# A nanobody against a helix-turn-helix domain protein

The target was a helix-turn-helix domain protein with this sequence: MTNKEQFLFSALDLFKDMIKNGECSKQDINYFCDFSKRELDNRGASVGKKQWLTKEDASEMLGVSTSTFDRYVLKGGLPRGKKILGQKSLVWKREQVEQCKMLMLLKAK

The starting nanobody, the binder, was: DVQLVESGGGLVNPGGSLRLSCAASGRISSFNTTGWFRQAPGKEREFVVAIIFFIIPNDAVSLEGRFTISRDNAKNTVYLQINSLRPEDTAVYYCASADLGKSPFPYSEEGYDYWGQGTLVTVSS

Predicted starting complex, target first:
Amino acid sequence: MTNKEQFLFSALDLFKDMIKNGECSKQDINYFCDFSKRELDNRGASVGKKQWLTKEDASEMLGVSTSTFDRYVLKGGLPRGKKILGQKSLVWKREQVEQCKMLMLLKAK
Amino acid sequence: DVQLVESGGGLVNPGGSLRLSCAASGRISSFNTTGWFRQAPGKEREFVVAIIFFIIPNDAVSLEGRFTISRDNAKNTVYLQINSLRPEDTAVYYCASADLGKSPFPYSEEGYDYWGQGTLVTVSS
């Protein structure tokens, strides 16, 4: 079984379990469907998307205030930001922010 | 219950490599997060790297450059490959694991329920 197949099976099993336990709203279902599509296609979807996000961009992706974003970093939902060449502010990898969003939705149930 | 046992620590020359192992007793579900932390003398324990089971670990591997995490599901074991070792990598290295659905904080000690005893890595000068 390939890594992609293992990921897909795990995501389907998790989704099925959440539905069975009454842990999914319609919004959660839509988010997981959208997230799964992105992960399955992300090898071709990185063109034209920033790989490194500012706090503001990452907060917008998570749907939270920058104050809430800071708390997520403090609690360990995201790693500490990195300084990279050409950037004055700390940045986060897009993939990590997307993982954070998925983990937050799973816990909310 | 999950019990974690680290091994593979020891004394190594600068520029050398080590592979640490974290063997789990009992069953680790495919939904567990497994991570490595380290604590240098006089420092706080810090996050090194983790596998998060919804995401294939290739991207987690590239985050450290010198440190690579991998998993052997058949052996129920997670590895940490440490290359180009430097004296500042001297630390006790800890393996930790958590059920993914209960703890969304993989970058913090508080996100992990199961901890090993640690294995010492010493990089000589």

Residues are numbered sequentially along each chain, not by an antibody scheme. Every structure here was computed, and every gain, loss or tie is an estimate rather than a measurement.

The site combined helical surfaces with a loop. In the starting model, the binder's CDR1 reached target L14 through F31. In CDR2, I52 and I55 lay against target Q99, F54 against target M102 and L106, and I56 against target F7. CDR3 covered target L103, K107 and the loop from K75 to P79.

Swaps always refer to the binder. Each mutant was built on and compared with the template, the best design up to that point.

## CDR3 and the target's glycine loop

The first mutant, L100V with P106V, ranked level with the template. Binder P106 had rested on target L103, which L100 only grazed. Both valines kept these CDR3 positions nonpolar, but the mutant could not be placed reliably, so their contacts were unknown. The starting design remained the template.

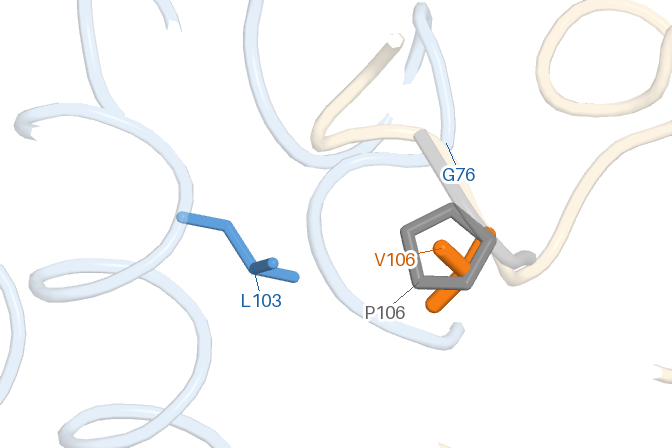
P106V, overlaid on the template's pose near target G76 and L103, with the old side chain gray, the new one orange and target residues blue. Dashes in these pictures mark polar contacts in a single prediction; the text goes by what most predictions agree on, which may be fewer bonds.

F105N with E109P ranked lower. Binder F105 had lain across target K75, G76 and G77, while E109 had no lasting partner. Glycines leave backbone exposed for a flat ring to cover, and asparagine may have been too small and polar for that, though no dependable pose emerged.

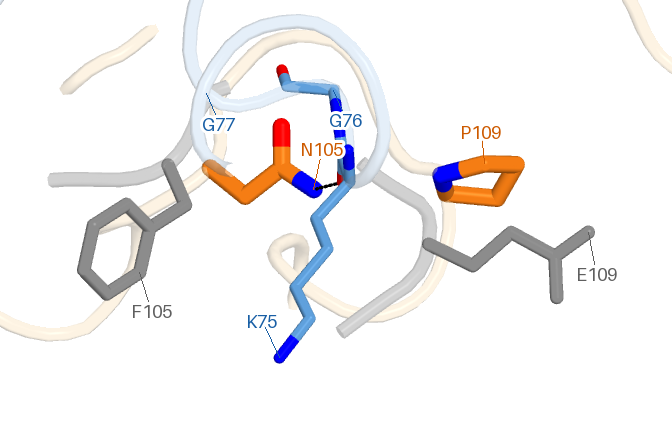
F105N and E109P, with target K75, G76 and G77.

Predicted affinity was lower for I55V, I56T, D59S and Y107F together. The binder's two isoleucines had met target Q99 and F7, and D59 had brushed target K93. Binder Y107 had covered target G76 to P79, with a backbone hydrogen bond to G76. The new pose was uncertain, leaving the smaller CDR2 side chains and the missing tyrosine hydroxyl as possible causes.

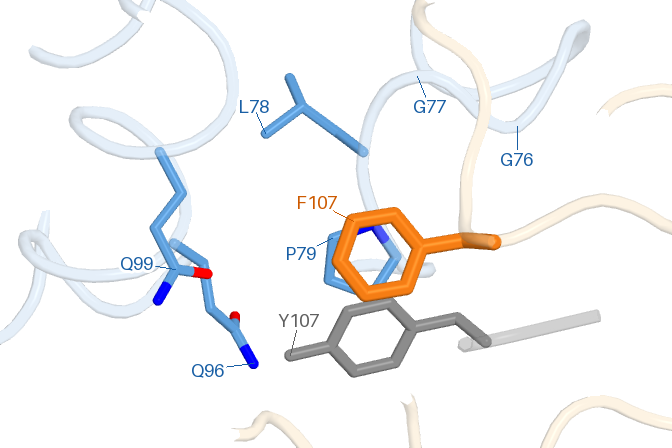
Y107F beside target G76 to P79, Q96 and Q99.

The combination of F31T, F54K, P104I and F105N came out behind in the prediction. It removed aromatic rings from target L14, from M102 and L106, and from the glycine loop, along with the proline against target L103 and K107. Losing so much nonpolar surface at once may have mattered, but the model settled on no clear arrangement.

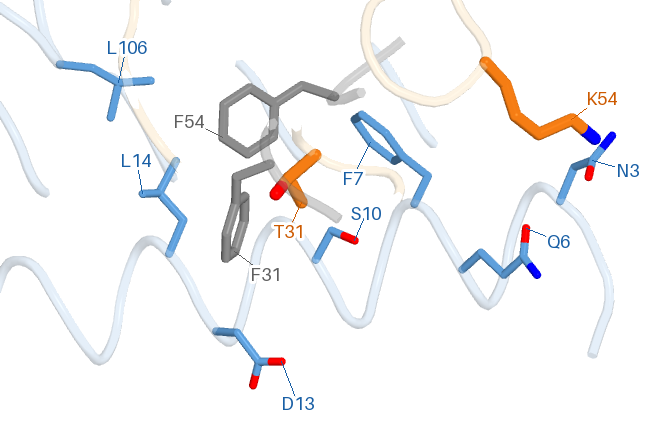
F54K and F31T, overlaid on the template's pose near target F7, S10, D13, L14 and L106.

Changing the CDR3 tip with F105I, P106K and Y107N lowered the ranking. Both rings over the target's glycine loop were gone, and a charge replaced the proline beside target L103. That seemed a poor match for a largely nonpolar patch, although there was no reliable pose to check.

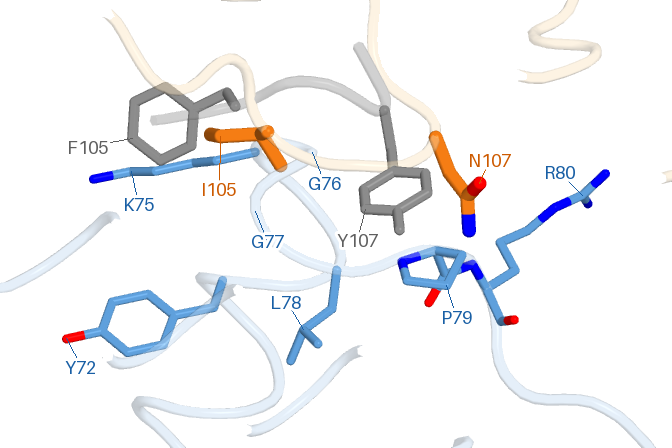
Y107N and F105I, overlaid on the template's pose along target K75 to P79.

The mutant carrying I56N, P104I and P106S also ranked lower. Polar side chains replaced those that had met target F7 and L103, and CDR3 lost two prolines that may have held its shape. Its position on the target was unresolved.

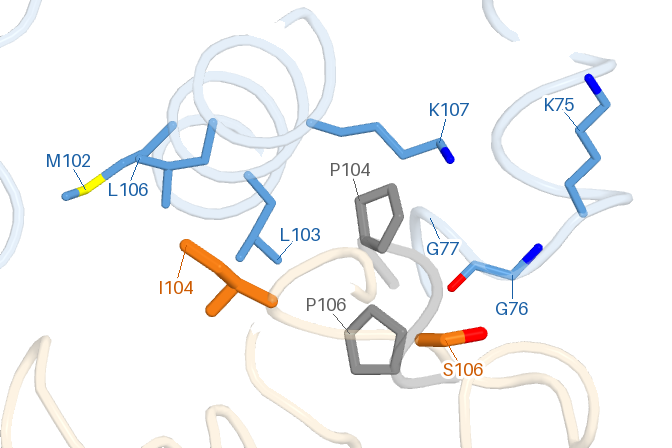
P104I and P106S, overlaid on the template's pose near target G76, L103 and K107.

With F31L and Y107R, predicted affinity was lower. Leucine kept the position by target L14 hydrophobic, whereas arginine put a flexible, charged chain where a ring had covered target G76 to P79. That made arginine the likelier culprit, though the mutant could not be docked with confidence.

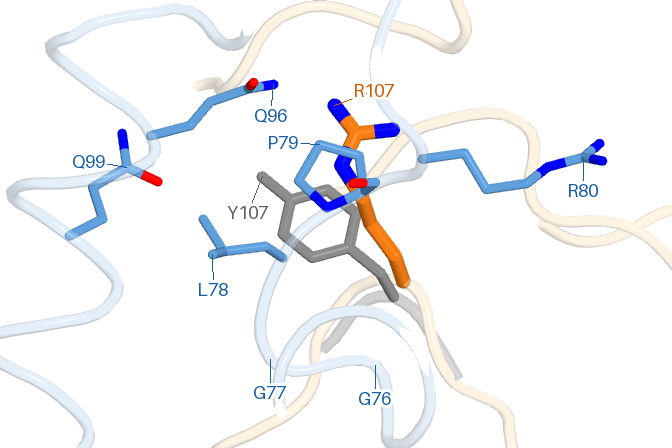
Y107R, overlaid on the template's pose near target G76 to R80.

F53W, P104A, F105V and S108E came out behind in the prediction. Binder F53 had only skimmed target F7, and S108 target K75 and G76. The clearer cost was probably the shrinking of binder 104 and 105, which had covered target L103, K107 and the glycine loop, but again the pose was uncertain.

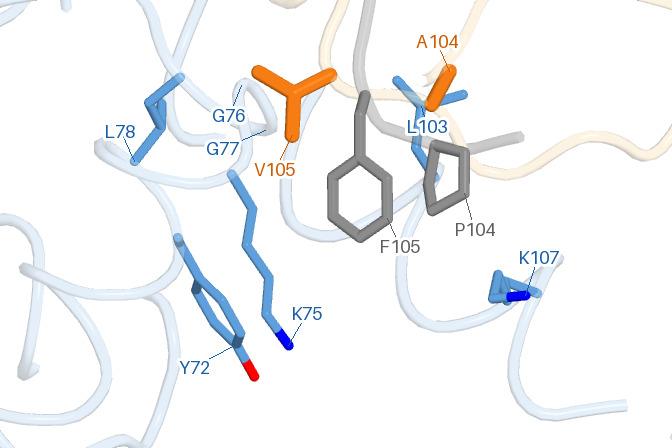
F105V and P104A, overlaid on the template's pose near target K75, G76, L103 and K107.

## CDR2 and the target's helices

A mutant with I55E, I56Y, D59R and P104Y ranked lower. It put a charge where isoleucine had met target Q99, reversed the charge near target K93, and added bulky rings at the positions facing target F7 and L103. No trustworthy placement showed which mattered.

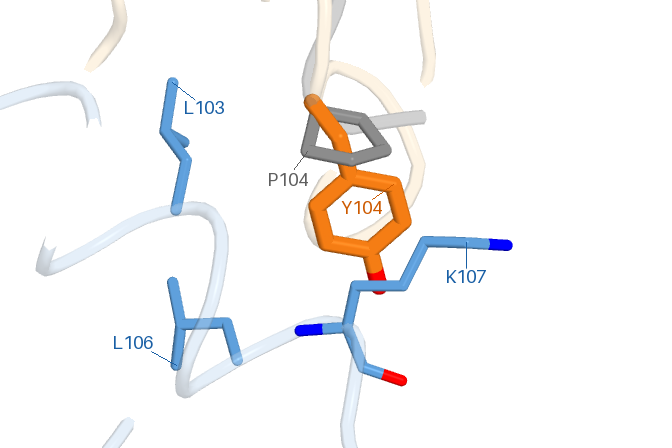
P104Y, overlaid on the template's pose beside target L103, L106 and K107.

F54K with G101R ranked far higher and became the template. The pose shifted, and binder 54, formerly against target M102 and L106, now made a salt bridge with target D17. Binder G101 had hardly reached target L106 and K107. As arginine, it formed a salt bridge with target D28, hydrogen bonds to the backbone of target E23 and L106, and a backbone-to-backbone bond with target A108.

Binder S30 also picked up target D17, N21 and E23, while binder F105 lost target G77 and P106 lost target L103. Pairing positive charges with target acids plausibly drove the gain, but neither swap was tested alone, and F54K had already appeared in a lower-ranking combination.

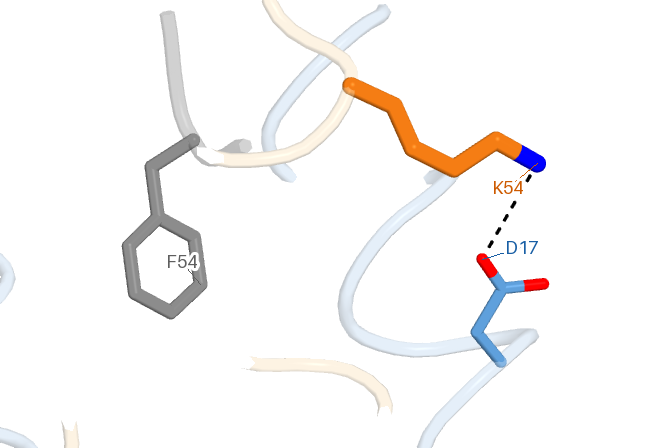
F54K and target D17, with the old binder overlaid on the new pose.

Predicted affinity was higher again with I52L, P57F, L100V and P106V, and all four were carried forward. Binder P57 had lacked a stable partner, whereas F57 lay against target Q99 and L103. V106 regained target L103 and made a backbone hydrogen bond with target G76; unlike proline, valine has an amide hydrogen to offer. Binder V100 stayed on target L103, and L52 remained marginal.

The pose moved again. Binder F53 gained target D13, I55 gained target M102, and I56 made a backbone hydrogen bond to target Q99, while S30 gave up several of its new contacts. The two valines had made no difference on the starting design, so any benefit from them probably depended on the other swaps.

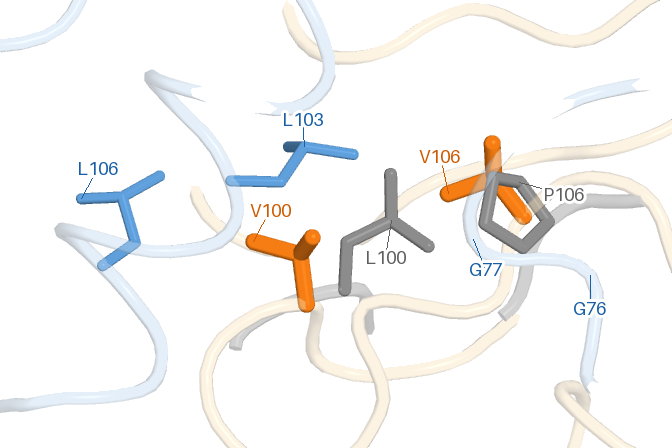
P106V and L100V, with target G76, G77, L103 and L106.

## The aromatic contacts and the rim

S29Y, F53Y, F105V and Y107P came out far behind in the prediction. Binder S29 had been peripheral, near target E23, and F53 had covered target D13, L14 and D17. The harsher swaps were in CDR3, where both rings disappeared and proline removed the backbone amide hydrogen at 107. That could have undone the grip on target G76, though no firm pose was found.

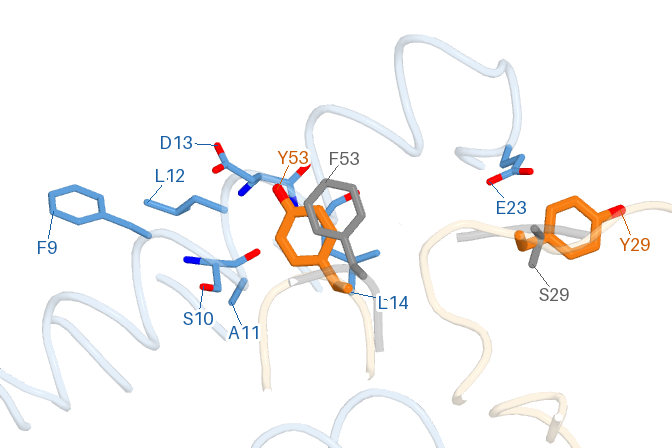
F53Y and S29Y, overlaid on the template's pose near target S10, D13, L14 and E23.

The milder-looking set F31Y, N58Q, F105I and Y107F ranked far lower. Binder Q58 and F107 kept their predecessors' contacts, and Y31 added target L14 and E23 to M18. However, I105 no longer reached target Y72. Binder F53 also lost target L14, I56 its bond to target Q99, and D59 its contact with target P79. These scattered losses may have added up.

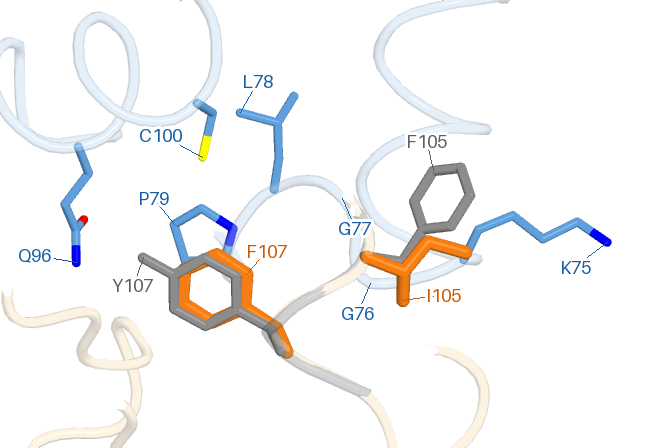
Y107F and F105I, with target K75 to P79 and Q96.

Predicted affinity was much lower with S29H, F57I, D59T and P104L. Where binder F57 had covered target Q99 and L103, isoleucine scarcely reached Q99. Binder T59 lost target P79, and H29 found no regular partner. Binder L104 added target M104, but that apparently did not make up for the thinner CDR2 contact.

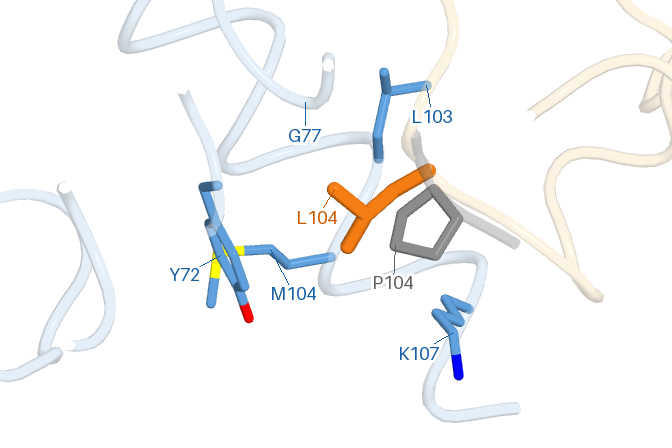
P104L beside target L103, M104 and K107.

F53S, I55L, F105V and V106W ranked far lower too. They stripped rings from target D13, L14 and D17 and from Y72, K75 and G76. They also reshaped the side chain lodged among target F7, S10, Q99 and M102, and put a large indole by target L103. Lost cover and crowding were both plausible, but the placement was too uncertain to tell.

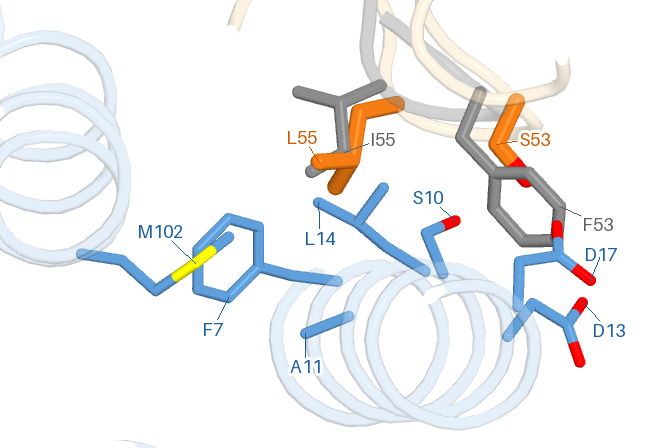
I55L and F53S, with target F7, S10, D13, L14, D17 and M102.

Two reversions, K54F and V106P, combined with P104I, came out behind in the prediction. Binder K54, by now paired with target D13, lost its salt bridge, and the phenylalanine lay against target F7, S10, F35 and E39 in a shifted pose. Binder P106 lost the backbone bond to target G76, I55 left target F7 and S10, and F57 left target Q99. Binder I104 added target L103 and M104, which seemingly did not compensate.

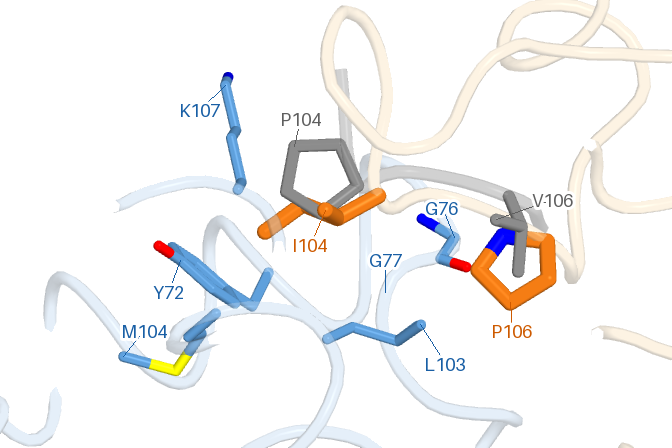
P104I and V106P, with target G76, G77, L103, M104 and K107.

For L52R, D59L and F105W, predicted affinity was far lower. Binder W105 kept the old contacts and added target G77 and M104, while R52 met target L103 and L59 loosened from target P79. The contacts did not explain so large a drop, though a charge against a leucine may have been costly.

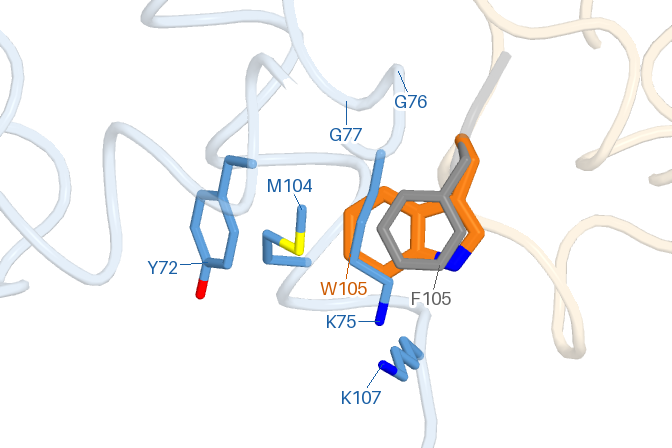
F105W among target Y72, K75, G76, G77, M104 and K107.

## The helical face from S10 to N21

F53Y, I55T and R101W ranked far lower. Binder Y53 added a hydrogen bond to target D17, and W101 spread from target L106 onto M18, F32 and K109. Binder T55 hydrogen-bonded to target S10 but lost M102, and I56 lost its bond to target Q99. The weakened hold on that helix, or the missing charge at binder 101, may have outweighed the additions.

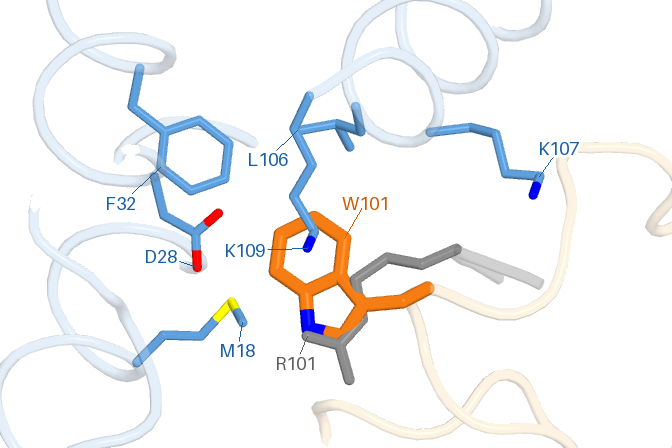
R101W, with target M18, D28, F32, L106 and K109.

S30Y, F31L and F53Y came out ahead in the prediction and were kept. Binder S30 had offered a hydrogen bond to target D17, whereas Y30 lay across target L14, D17, M18 and N21 and hydrogen-bonded to N21. Binder L31 stayed on target M18. Y53 retained the phenylalanine's contacts and added hydrogen bonds to target D17 and the D13 backbone.

Tyrosine seemed to suit this mixed surface, with a ring for the nonpolar atoms and a hydroxyl for the polar ones. Still, F31L and F53Y had both appeared in lower-ranking mutants, and no swap here was isolated.

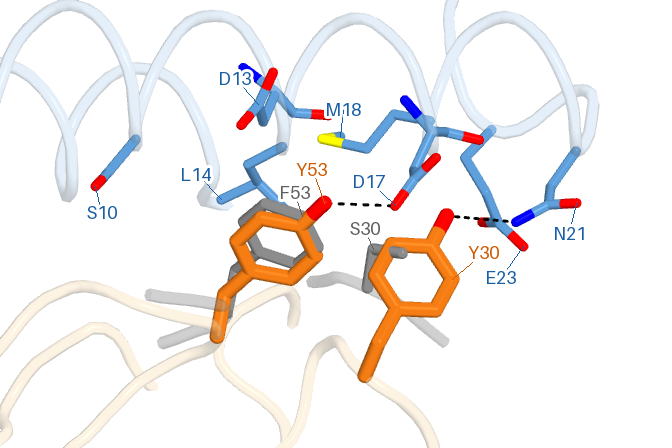
F53Y and S30Y, with target D13, L14, D17, M18 and N21.

## What this target wants

That last mutant was the best overall, ranking far higher than the start, with a confidently predicted interface. It carried S30Y, F31L, I52L, F53Y, F54K, P57F, L100V, G101R and P106V.

Its sequence was: DVQLVESGGGLVNPGGSLRLSCAASGRISYLNTTGWFRQAPGKEREFVVAILYKIIFNDAVSLEGRFTISRDNAKNTVYLQINSLRPEDTAVYYCASADVRKSPFVYSEEGYDYWGQGTLVTVSS

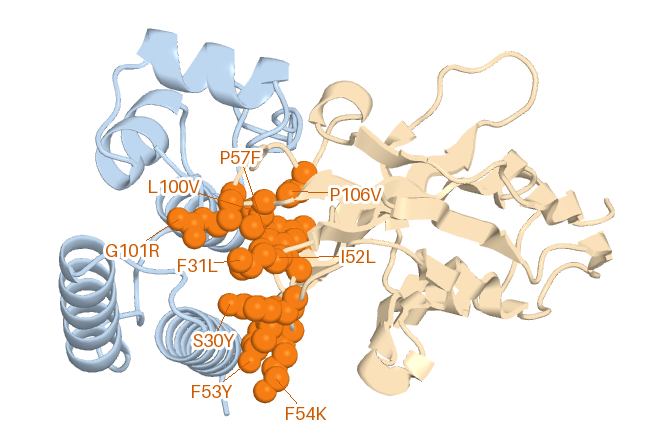
The final complex, with the target pale blue, the binder pale orange and side chains that differ from the start as orange spheres.

Since every mutant combined swaps, the preferences at single positions are inferences. Along target D13 to N21, the predictions favored tyrosines at binder 30 and 53, a nonpolar residue at 31, and lysine at 54 to pair with an aspartate. Against target F7, M102, L103 and L106, they favored hydrophobic side chains: binder I55, F57, V100 and V106. Binder R101 accompanied the largest gain, although its final contact was a backbone bond to target A108, and binder D59 ended in a salt bridge with target K82.

Over the target's glycine loop, the predictions favored binder F105 and Y107, with P104 alongside and the backbones of 106 and 107 free to bond with target G76. Every mutant that replaced I55, P104, F105 or Y107 ranked lower. The things to avoid were removing those rings, putting polar or charged groups against the hydrophobic patch, and adding bulk merely for extra contact.